The target was a polymerase nucleotidyl transferase domain-containing protein, possibly just one domain of it: MIANIDQTRLEKICQKFGITELSLFGSAIRDDFSEASDIDILVNFEKESVPTLFRFEELRLELQELFGRDIDLLTKRSIEKSRNRYRRQKILGNHRVIYAA

The starting binder was a 123-residue nanobody (VHH): QVQLVESGGGLVQAGGSLRLSCAASGADISNYNMTWFRQAPGKEREFVAAVFSNDGRTTYLPSVKGRFTISRDNAKNTVYLQMSSLKPEDTAVYYCGGLKRGKLITPDNIAYWGQGTQVTVSS

A model of the two together, with the target as the first chain:
């Protein structure tokens, strides 16, 4: 998957939005990934770069254009604060970091 | 020139522990995201763990999270991988790698590799 995208463009997107860590999770890192699957992405931001809702949607759309697939975009903080223990444990225990600042 | 030298590998029984070290010279690791990758025979190098230069955050391959701990000692210019609850599927050559900040964590982006240290986990 990562080998099939413009990696320099992904690095520039991460810099533009102040991303400190970007990870794949869900079906994107499992053997059951299909052409119809959304790409699940987990991000963390620099403290001063936490985006507004509009800025967050802009990021999702840029990633969608880059990957050529629908993007489910979540912050690591929102998952850490989730009241759903199963979802929290599953996502935080099953993600692969692909970018670090 | 920059050198990374791994040590601490060996043969261990399943459930056992090992601590790998990666001693760096010729570069200050405080300027790099330091990583461990591993490669089993016939497979591509696989990310294992990273410790970030800017804030010390760590991230792990899901299958090793909770069993492995990466750490760095910038004063000793050394990176460690504490491995516990080892399984036969952890058998591989383990490589220390230095990654410049702002790069994707892929083998192709690693600026400096060590020579590797063999870890063999027997059942």
């Amino acid at each position: 998957m990562i080998a099939n995208i413009d990696q320099t463009r992904l690095e520039k997107i991460c810099q533009k939005f102040g991303i400190t860590e970007l990870s794949l999770f869900g079906s994107a890192i499992r053997d059951d990934f299909s052409e119809a699957s959304d790409i699940d992405i987990l991000v963390n931001f620099e403290k001063e770069s936490v985006p507004t809702l509009f800025r967050f949607e802009e990021l999702r759309l840029e990633l969608q254009e880059l990957f050529g697939r629908d993007i489910d975009l979540l912050t690591k903080r929102s998952i850490e604060k989730s009241r759903n223990r199963y979802r929290r444990q599953k996502i935080l225990g099953n993600h692969r970091v692909i970018y670090a600042a | 020139q920059v050198q990374l030298v791994e040590s601490g590998g060996g043969l261990v029984q399943a459930g056992g522990s090992l601590r790998l070290s990666c001693a760096a010279s010729g570069a200050d690791i405080s300027n790099y995201n330091m990583t461990w990758f591993r490669q089993a025979p016939g497979k591509e190098r696989e990310f294992v763990a990273a410790v970030f230069s800017n804030d010390g955050r760590t991230t792990y391959l899901p299958s090793v999270k909770g069993r492995f701990t990466i750490s760095r000692d910038n004063a000793k210019n050394t990176v460690y991988l504490q491995m516990s609850s080892l399984k036969p599927e952890d058998t591989a050559v383990y490589y220390c790698g230095g990654l410049k900040r702002g790069k994707l964590i892929t083998p192709d982006n690693i600026a400096y590799w060590g020579q590797g240290t063999q870890v063999t986990v027997s059942s």

The site centred on the target's C-terminal strand and tail, R96 to A101. It was flanked by a helix carrying Q7, L10 and E11, and by a neighbouring strand carrying T20 and E21. The binder's CDR3 ran along the C-terminal strand, pairing its backbone at G102 and I105 with that of target A100 and I98. CDR2 covered target V97 and A100 and reached across to E21.

Numbering is sequential along each chain, not by an antibody scheme. Every structure and binding outcome here was computed, and none was measured. A script chose the substitutions, and each variant was built on and compared with the best design so far, the incumbent.

## Variant 1: T59V/K103Y

Binder T59 in CDR2 rested against target V97, while K103 in CDR3 only grazed target E11, Y99 and A100. With T59V/K103Y, predicted binding was reduced. No reliable pose emerged, so there were no new contacts to read. Losing the threonine hydroxyl or the lysine's charge near E11 could have been responsible.

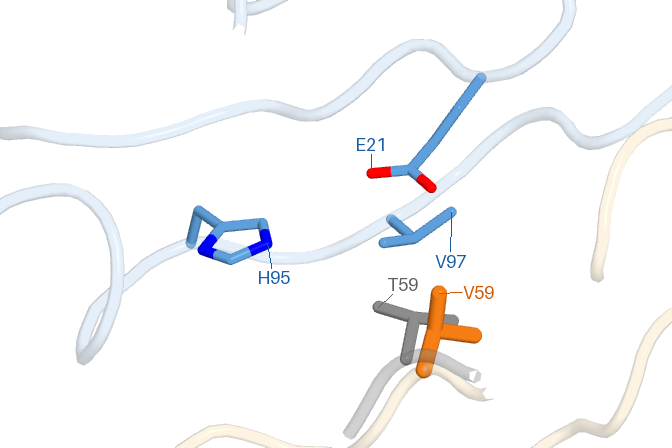
T59V beside target E21, H95 and V97, with the old side chain in gray, the new one in orange and target residues in blue. Only one of the repeated predictions is pictured each time, with dashes for its possible hydrogen bonds; the text counts only contacts that most of the models share.

## Variant 2: R101M/K103E

R101M/K103E replaced two basic CDR3 residues: R101, which lay against target A101, and the loosely engaged K103. The result was a predicted loss, with no dependable placement of the binder. A less positive loop may have been a poorer match for acidic target E11, although neither substitution was tested alone.

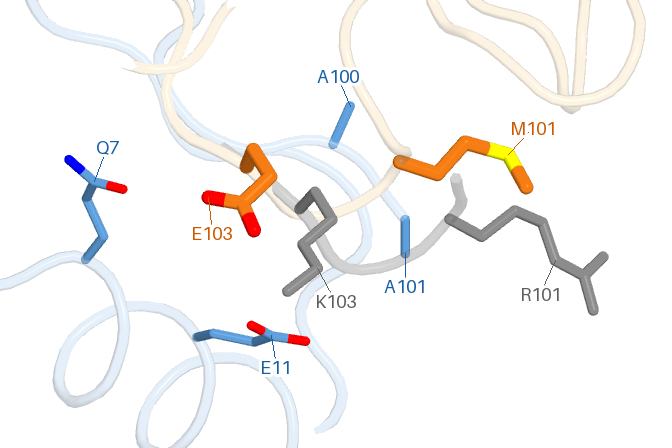
R101M and K103E with target Q7, E11, A100 and A101.

## Variant 3: F52L

F52L exchanged the CDR2 aromatic ring that sat on target A100 for a smaller aliphatic side chain. Predicted binding improved, and this variant became the incumbent. L52 kept the same contact, so the contacts alone did not explain the gain. Leucine may simply have fitted more easily against the strand while staying hydrophobic.

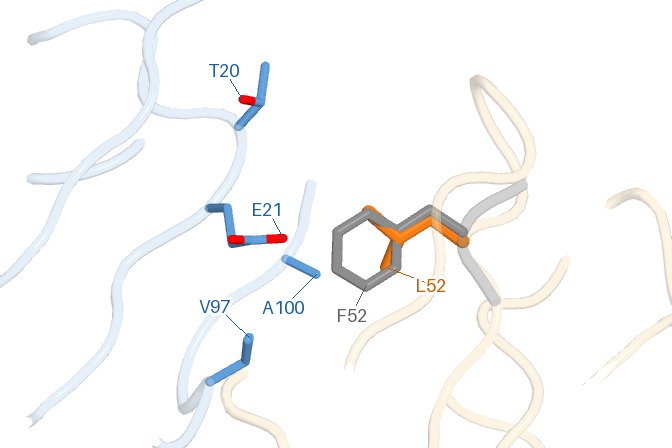
F52L among target T20, E21, V97 and A100.

## Variant 4: N54F/I105T

N54F/I105T altered both contact loops. Binder N54 had only brushed target A101, whereas I105 had both paired with the backbone of target I98 and packed against it. A large predicted loss followed, and the pose became uncertain. Threonine may have been too polar for that packing, or phenylalanine awkward at the rim of the site.

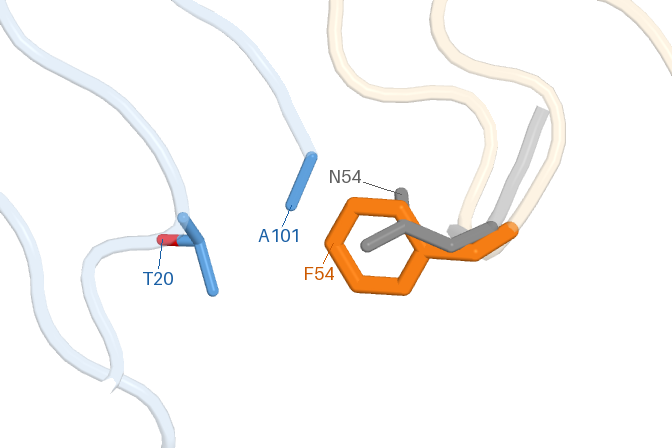
N54F near target T20 and A101, with the variant laid onto the earlier design's pose.

## Variant 5: L104A

Binder L104 nestled among target Q7, L10, E11 and Y99, and its backbone hydrogen-bonded to E11. Trimming it with L104A sharply reduced predicted binding and left no convincing complex. Because this was a single substitution, the loss belonged to this position. Leucine probably anchored CDR3 by filling a space between helix and strand that a methyl group could not.

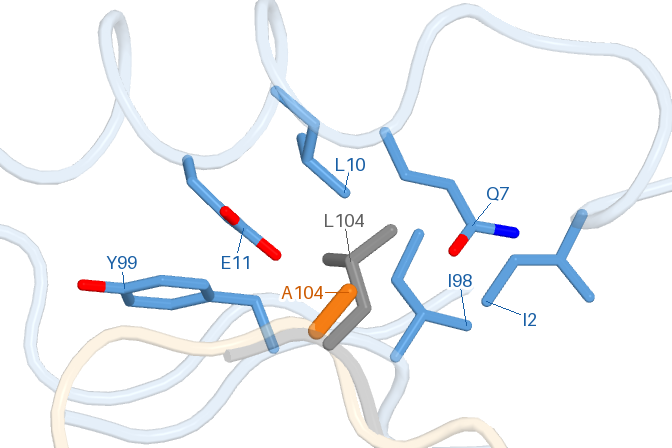
L104A surrounded by target I2, Q7, L10, E11, I98 and Y99.

## Variant 6: L52G/R57H

In CDR2, L52G/R57H removed the side chain covering target A100 and replaced the arginine that formed a salt bridge with target E21. Predicted binding was reduced, and the binder could not be placed with confidence. Glycine may have left a gap and loosened the loop, but the histidine's share could not be separated.

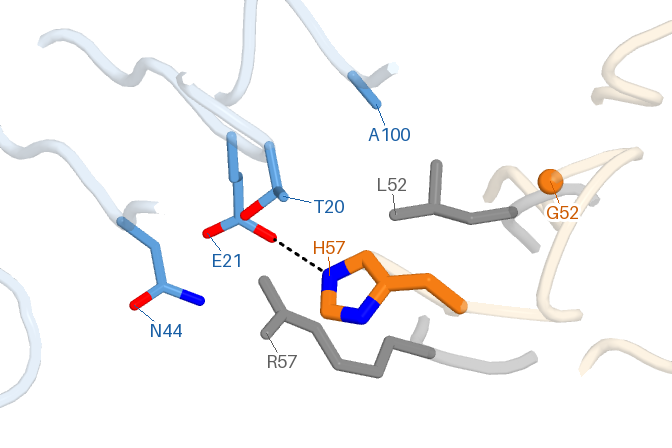
L52G and R57H with target T20, E21, N44 and A100.

## Variant 7: T59V/L104A

T59V/L104A combined two earlier substitutions, one at the contact with target V97 and the other in the pocket between the target's helix and Y99. The predicted loss was large, again without a trustworthy pose. L104A alone had done similar damage, so this said little about valine at 59 except that it offered no rescue.

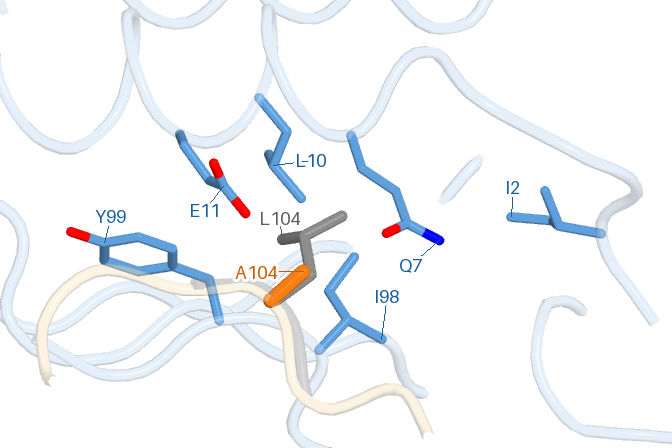
L104A facing target Q7, L10, E11 and Y99.

## Variant 8: G102A

G102A added a methyl group where the CDR3 backbone hydrogen-bonded to that of target A100. Predicted binding was essentially unchanged, and the incumbent kept its glycine. A102 preserved the hydrogen bond and also touched target Y99. There was apparently room for a small side chain, but little to be earned from it.

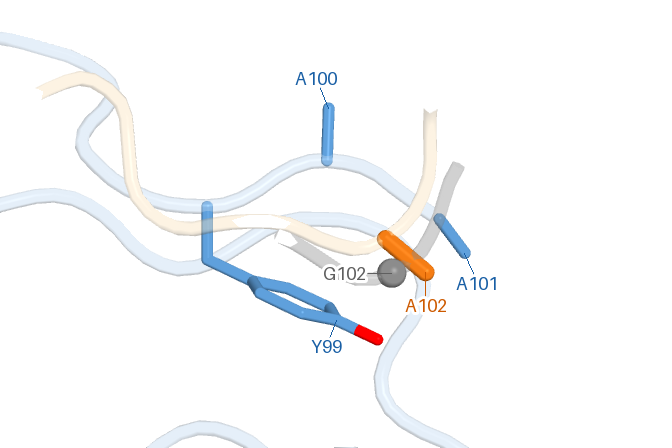
G102A alongside target Y99, A100 and A101.

## Variant 9: R57Y/R101W

R57Y/R101W put aromatics in place of binder R57, the partner of target E21, and R101, which leaned on target A101. Predicted binding stayed about level, so neither was kept.

Y57 lay against target K76, H95 and V97 and hydrogen-bonded to H95 and the L92 backbone, while W101 stayed on A101. Binder L52 shifted from target A100 to E21 and V97, and binder N33 gained a hydrogen bond to the A101 backbone. The new contacts may have roughly repaid those given up, suggesting that the E21 salt bridge was replaceable.

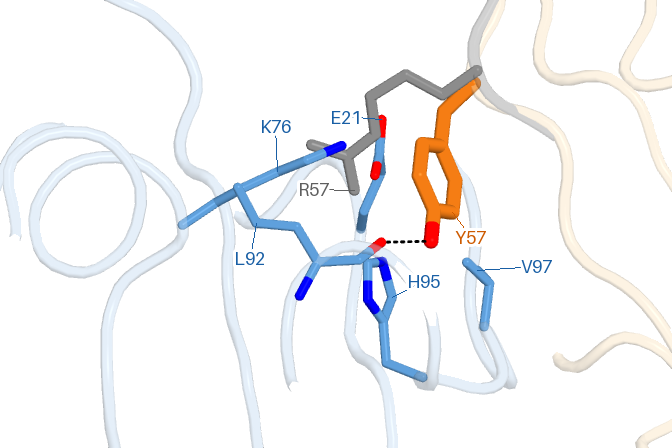
R57Y with target E21, K76, L92, H95 and V97, the old binder laid onto the new pose.

## Variant 10: I105V

I105V shortened by one carbon the CDR3 residue that paired with and packed against target I98. There was no clear predicted gain or loss, and isoleucine stayed. V105 held the backbone hydrogen bond and touched target I98, Y99 and A100. Binder N33 and R57 added hydrogen bonds to the target's A101 backbone and T20, respectively. Either hydrophobic, β-branched residue seemed adequate, consistent with their shared preference for extended backbones.

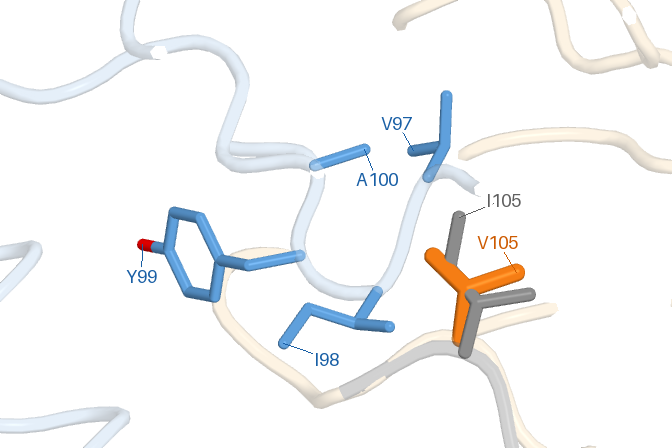
I105V against target V97, I98, Y99 and A100.

## Variant 11: D55N/R101P

D55N/R101P neutralised a CDR2 aspartate with no lasting target contact and replaced the arginine resting on target A101. The pair gave a predicted gain and joined F52L in the incumbent.

N55 hydrogen-bonded to target E21, while P101 only skimmed A100 and A101. Binder L52 also reached E21, and framework K65 hydrogen-bonded to the backbone of target G93. Removing a negative charge near E21 was a plausible cause, though proline might also have helped by stiffening CDR3.

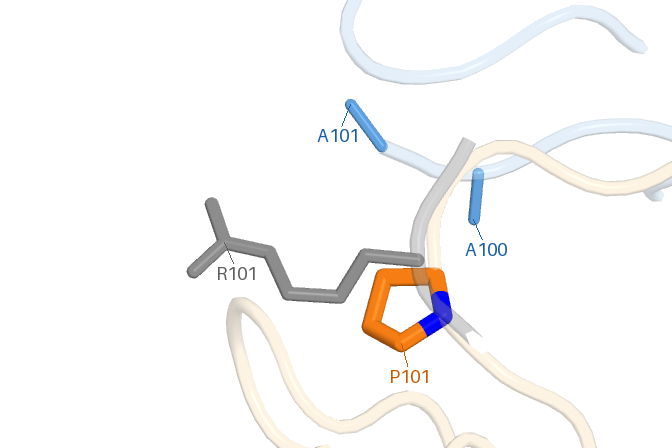
R101P next to target A100 and A101.

## Variant 12: T59W

In the incumbent, binder T59 packed against target V97 and hydrogen-bonded to its backbone. T59W greatly reduced predicted binding. The indole touched target E21, V97 and A100, but the hydrogen bond was gone. Binder L52 and N55 lost their contacts with E21, and framework F47 came away from target R96. The ring was probably too large, making contacts of its own at its neighbours' expense.

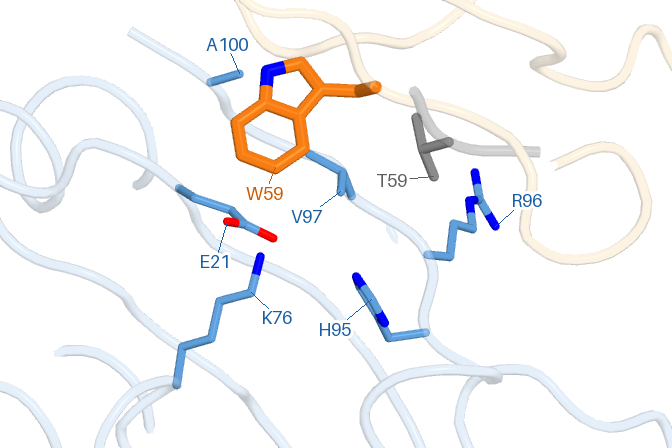
T59W amid target E21, K76, H95, R96, V97 and A100.

## Variant 13: R57E/T106I

Binder R57 formed a salt bridge with target E21 but also sat near positively charged K76, and binder T106 had only glancing contact with target I2 and Q7. R57E/T106I improved predicted binding, and both were carried forward.

E57 formed a salt bridge with K76 and a hydrogen bond with target H95, at the price of lying near E21. I106 settled onto Q7, and binder N33 gained a hydrogen bond to the target's A100 backbone. Binder L52 and N55 let go of E21, and K103 lost a salt bridge to target E11. The switch of charge partner, the added packing on the helix, or both could have outweighed those losses.

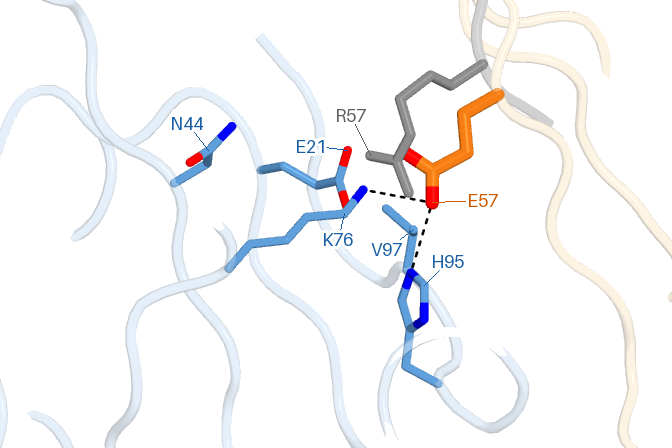
R57E with target E21, N44, K76, H95 and V97.

## Variant 14: L52R/T59K/L104V

L52R/T59K/L104V changed the binder residues lying on target A100, on V97 and in the pocket beside L10 and Y99, respectively. Predicted binding fell steeply, and no credible pose remained. Long, charged side chains probably suited the nonpolar strand residues poorly, and valine may have been too short for the pocket. Any of these could have dominated.

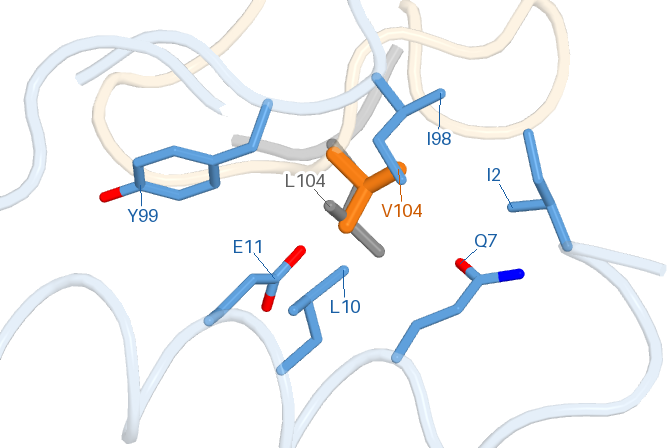
L104V among target I2, Q7, L10, E11, I98 and Y99.

## Variant 15: N55S/G102L/I105W

Binder N55 was by now only just in reach of target E21. G102 paired with the backbone of target A100, and I105 with that of I98 while packing against V97 and I98. N55S/G102L/I105W produced a large predicted loss and no well-defined complex. Since alanine at 102 and valine at 105 had been tolerated, the likeliest reading was that bulkier residues pushed the paired backbones apart, though N55S could not be excluded.

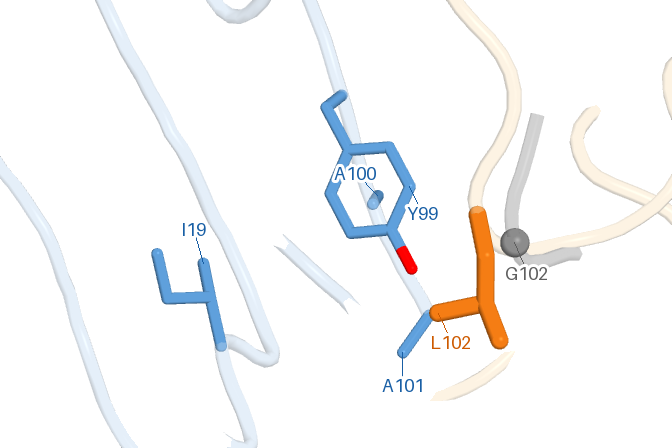
G102L near target I19, Y99, A100 and A101, with the variant laid onto the earlier design's pose.

## Variant 16: D28A/N54R/P101R

D28A/N54R/P101R spanned all three CDRs. Binder D28 had no persistent target contact, N54 hydrogen-bonded to the backbone of target A101, and P101 lightly touched A100 and A101. Predicted binding was improved, making this the incumbent.

R54 lay across target T20 and formed a salt bridge with E46. The restored R101 packed against A101 and hydrogen-bonded to its backbone, while A28 remained unengaged. The arginines were the likelier contributors, reaching polar partners at the rim, but no substitution was isolated.

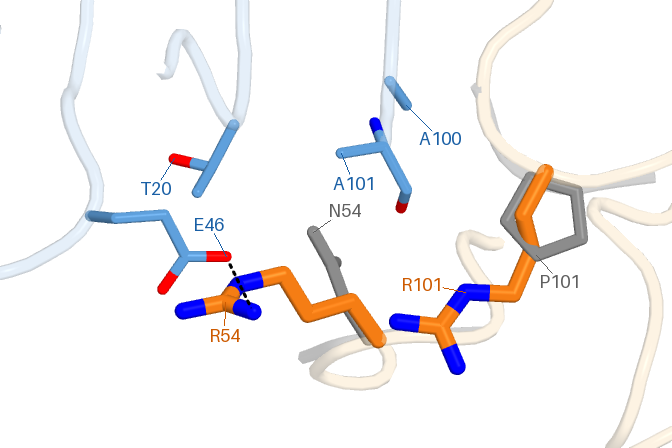
N54R and P101R with target T20, E46, A100 and A101.

## Variant 17: I29V/N31D

I29V/N31D changed two CDR1 residues, neither in regular contact with the target. It left predicted binding about the same and was not adopted. The new residues made no steady contact either, which probably explained the indifference, although binder E57 lost its hydrogen bond to target H95.

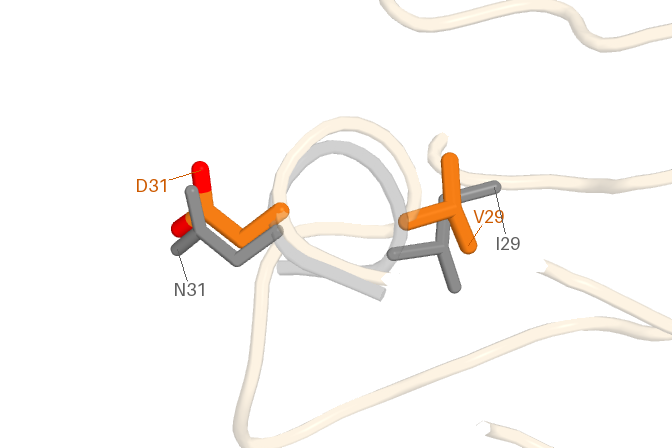
I29V and N31D, with no target residue close enough to be drawn.

## Variant 18: L52I/R54N/I106V

L52I/R54N/I106V altered the binder's contacts with target A100, with T20 and E46, and with Q7, respectively. The outcome was a predicted loss, and the incumbent stood. I52 still covered A100, but N54 merely brushed A101, V106 hardly reached I2 and Q7, and binder R101 lost its hydrogen bond to the A101 backbone. The missing E46 salt bridge and thinner helix packing were both plausible causes.

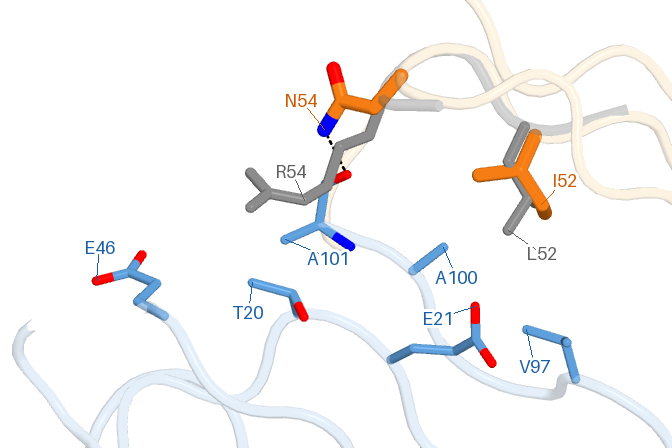
L52I and R54N with target T20, E21, E46, V97, A100 and A101.

## The final design and what the target favored

The best design overall was variant 16: QVQLVESGGGLVQAGGSLRLSCAASGAAISNYNMTWFRQAPGKEREFVAAVLSRNGETTYLPSVKGRFTISRDNAKNTVYLQMSSLKPEDTAVYYCGGLKRGKLIIPDNIAYWGQGTQVTVSS

It carried D28A/F52L/N54R/D55N/R57E/T106I, with position 101 back at its original arginine. Its predicted binding was greatly improved over the start, and its interface was modelled with confidence.

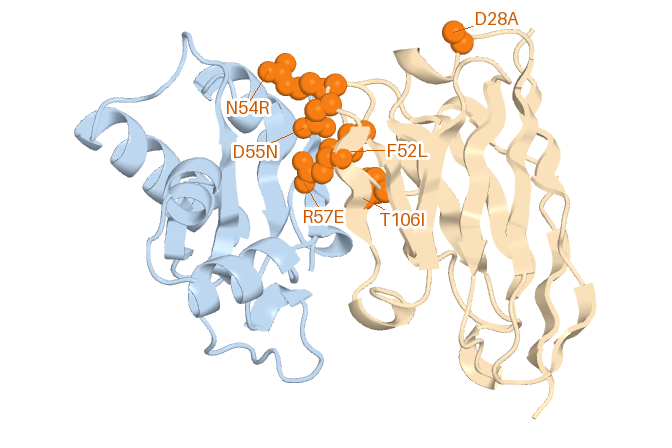
The whole final complex, with the target in pale blue, the binder in pale orange and side chains that differ from the start as orange spheres.

The predictions favored a binder whose CDR3 paired with the target's C-terminal strand and set L104 between that strand and the helix. The pairing went with glycine or alanine at binder position 102 and isoleucine or valine at 105. In CDR2, they favored modest side chains over the strand: leucine at 52 on target A100, and threonine at 59 to pack against V97 and hydrogen-bond to its backbone.

Around that core, the evidence came from combined substitutions and was less certain. The favored set was binder R54 toward target E46, a neutral residue at 55 near E21, E57 toward K76 and H95, and I106 on Q7. Binder position 101 accepted quite different residues, and the CDR1 positions tried seemed to matter little.

The clearest things to avoid, by these predictions, were shortening L104 and putting a bulky ring at 59. Large residues at 102 or 105, a polar one at 105, glycine at 52, and positive charges at 52 or 59 were also suspect, having appeared only in combinations with reduced predicted binding.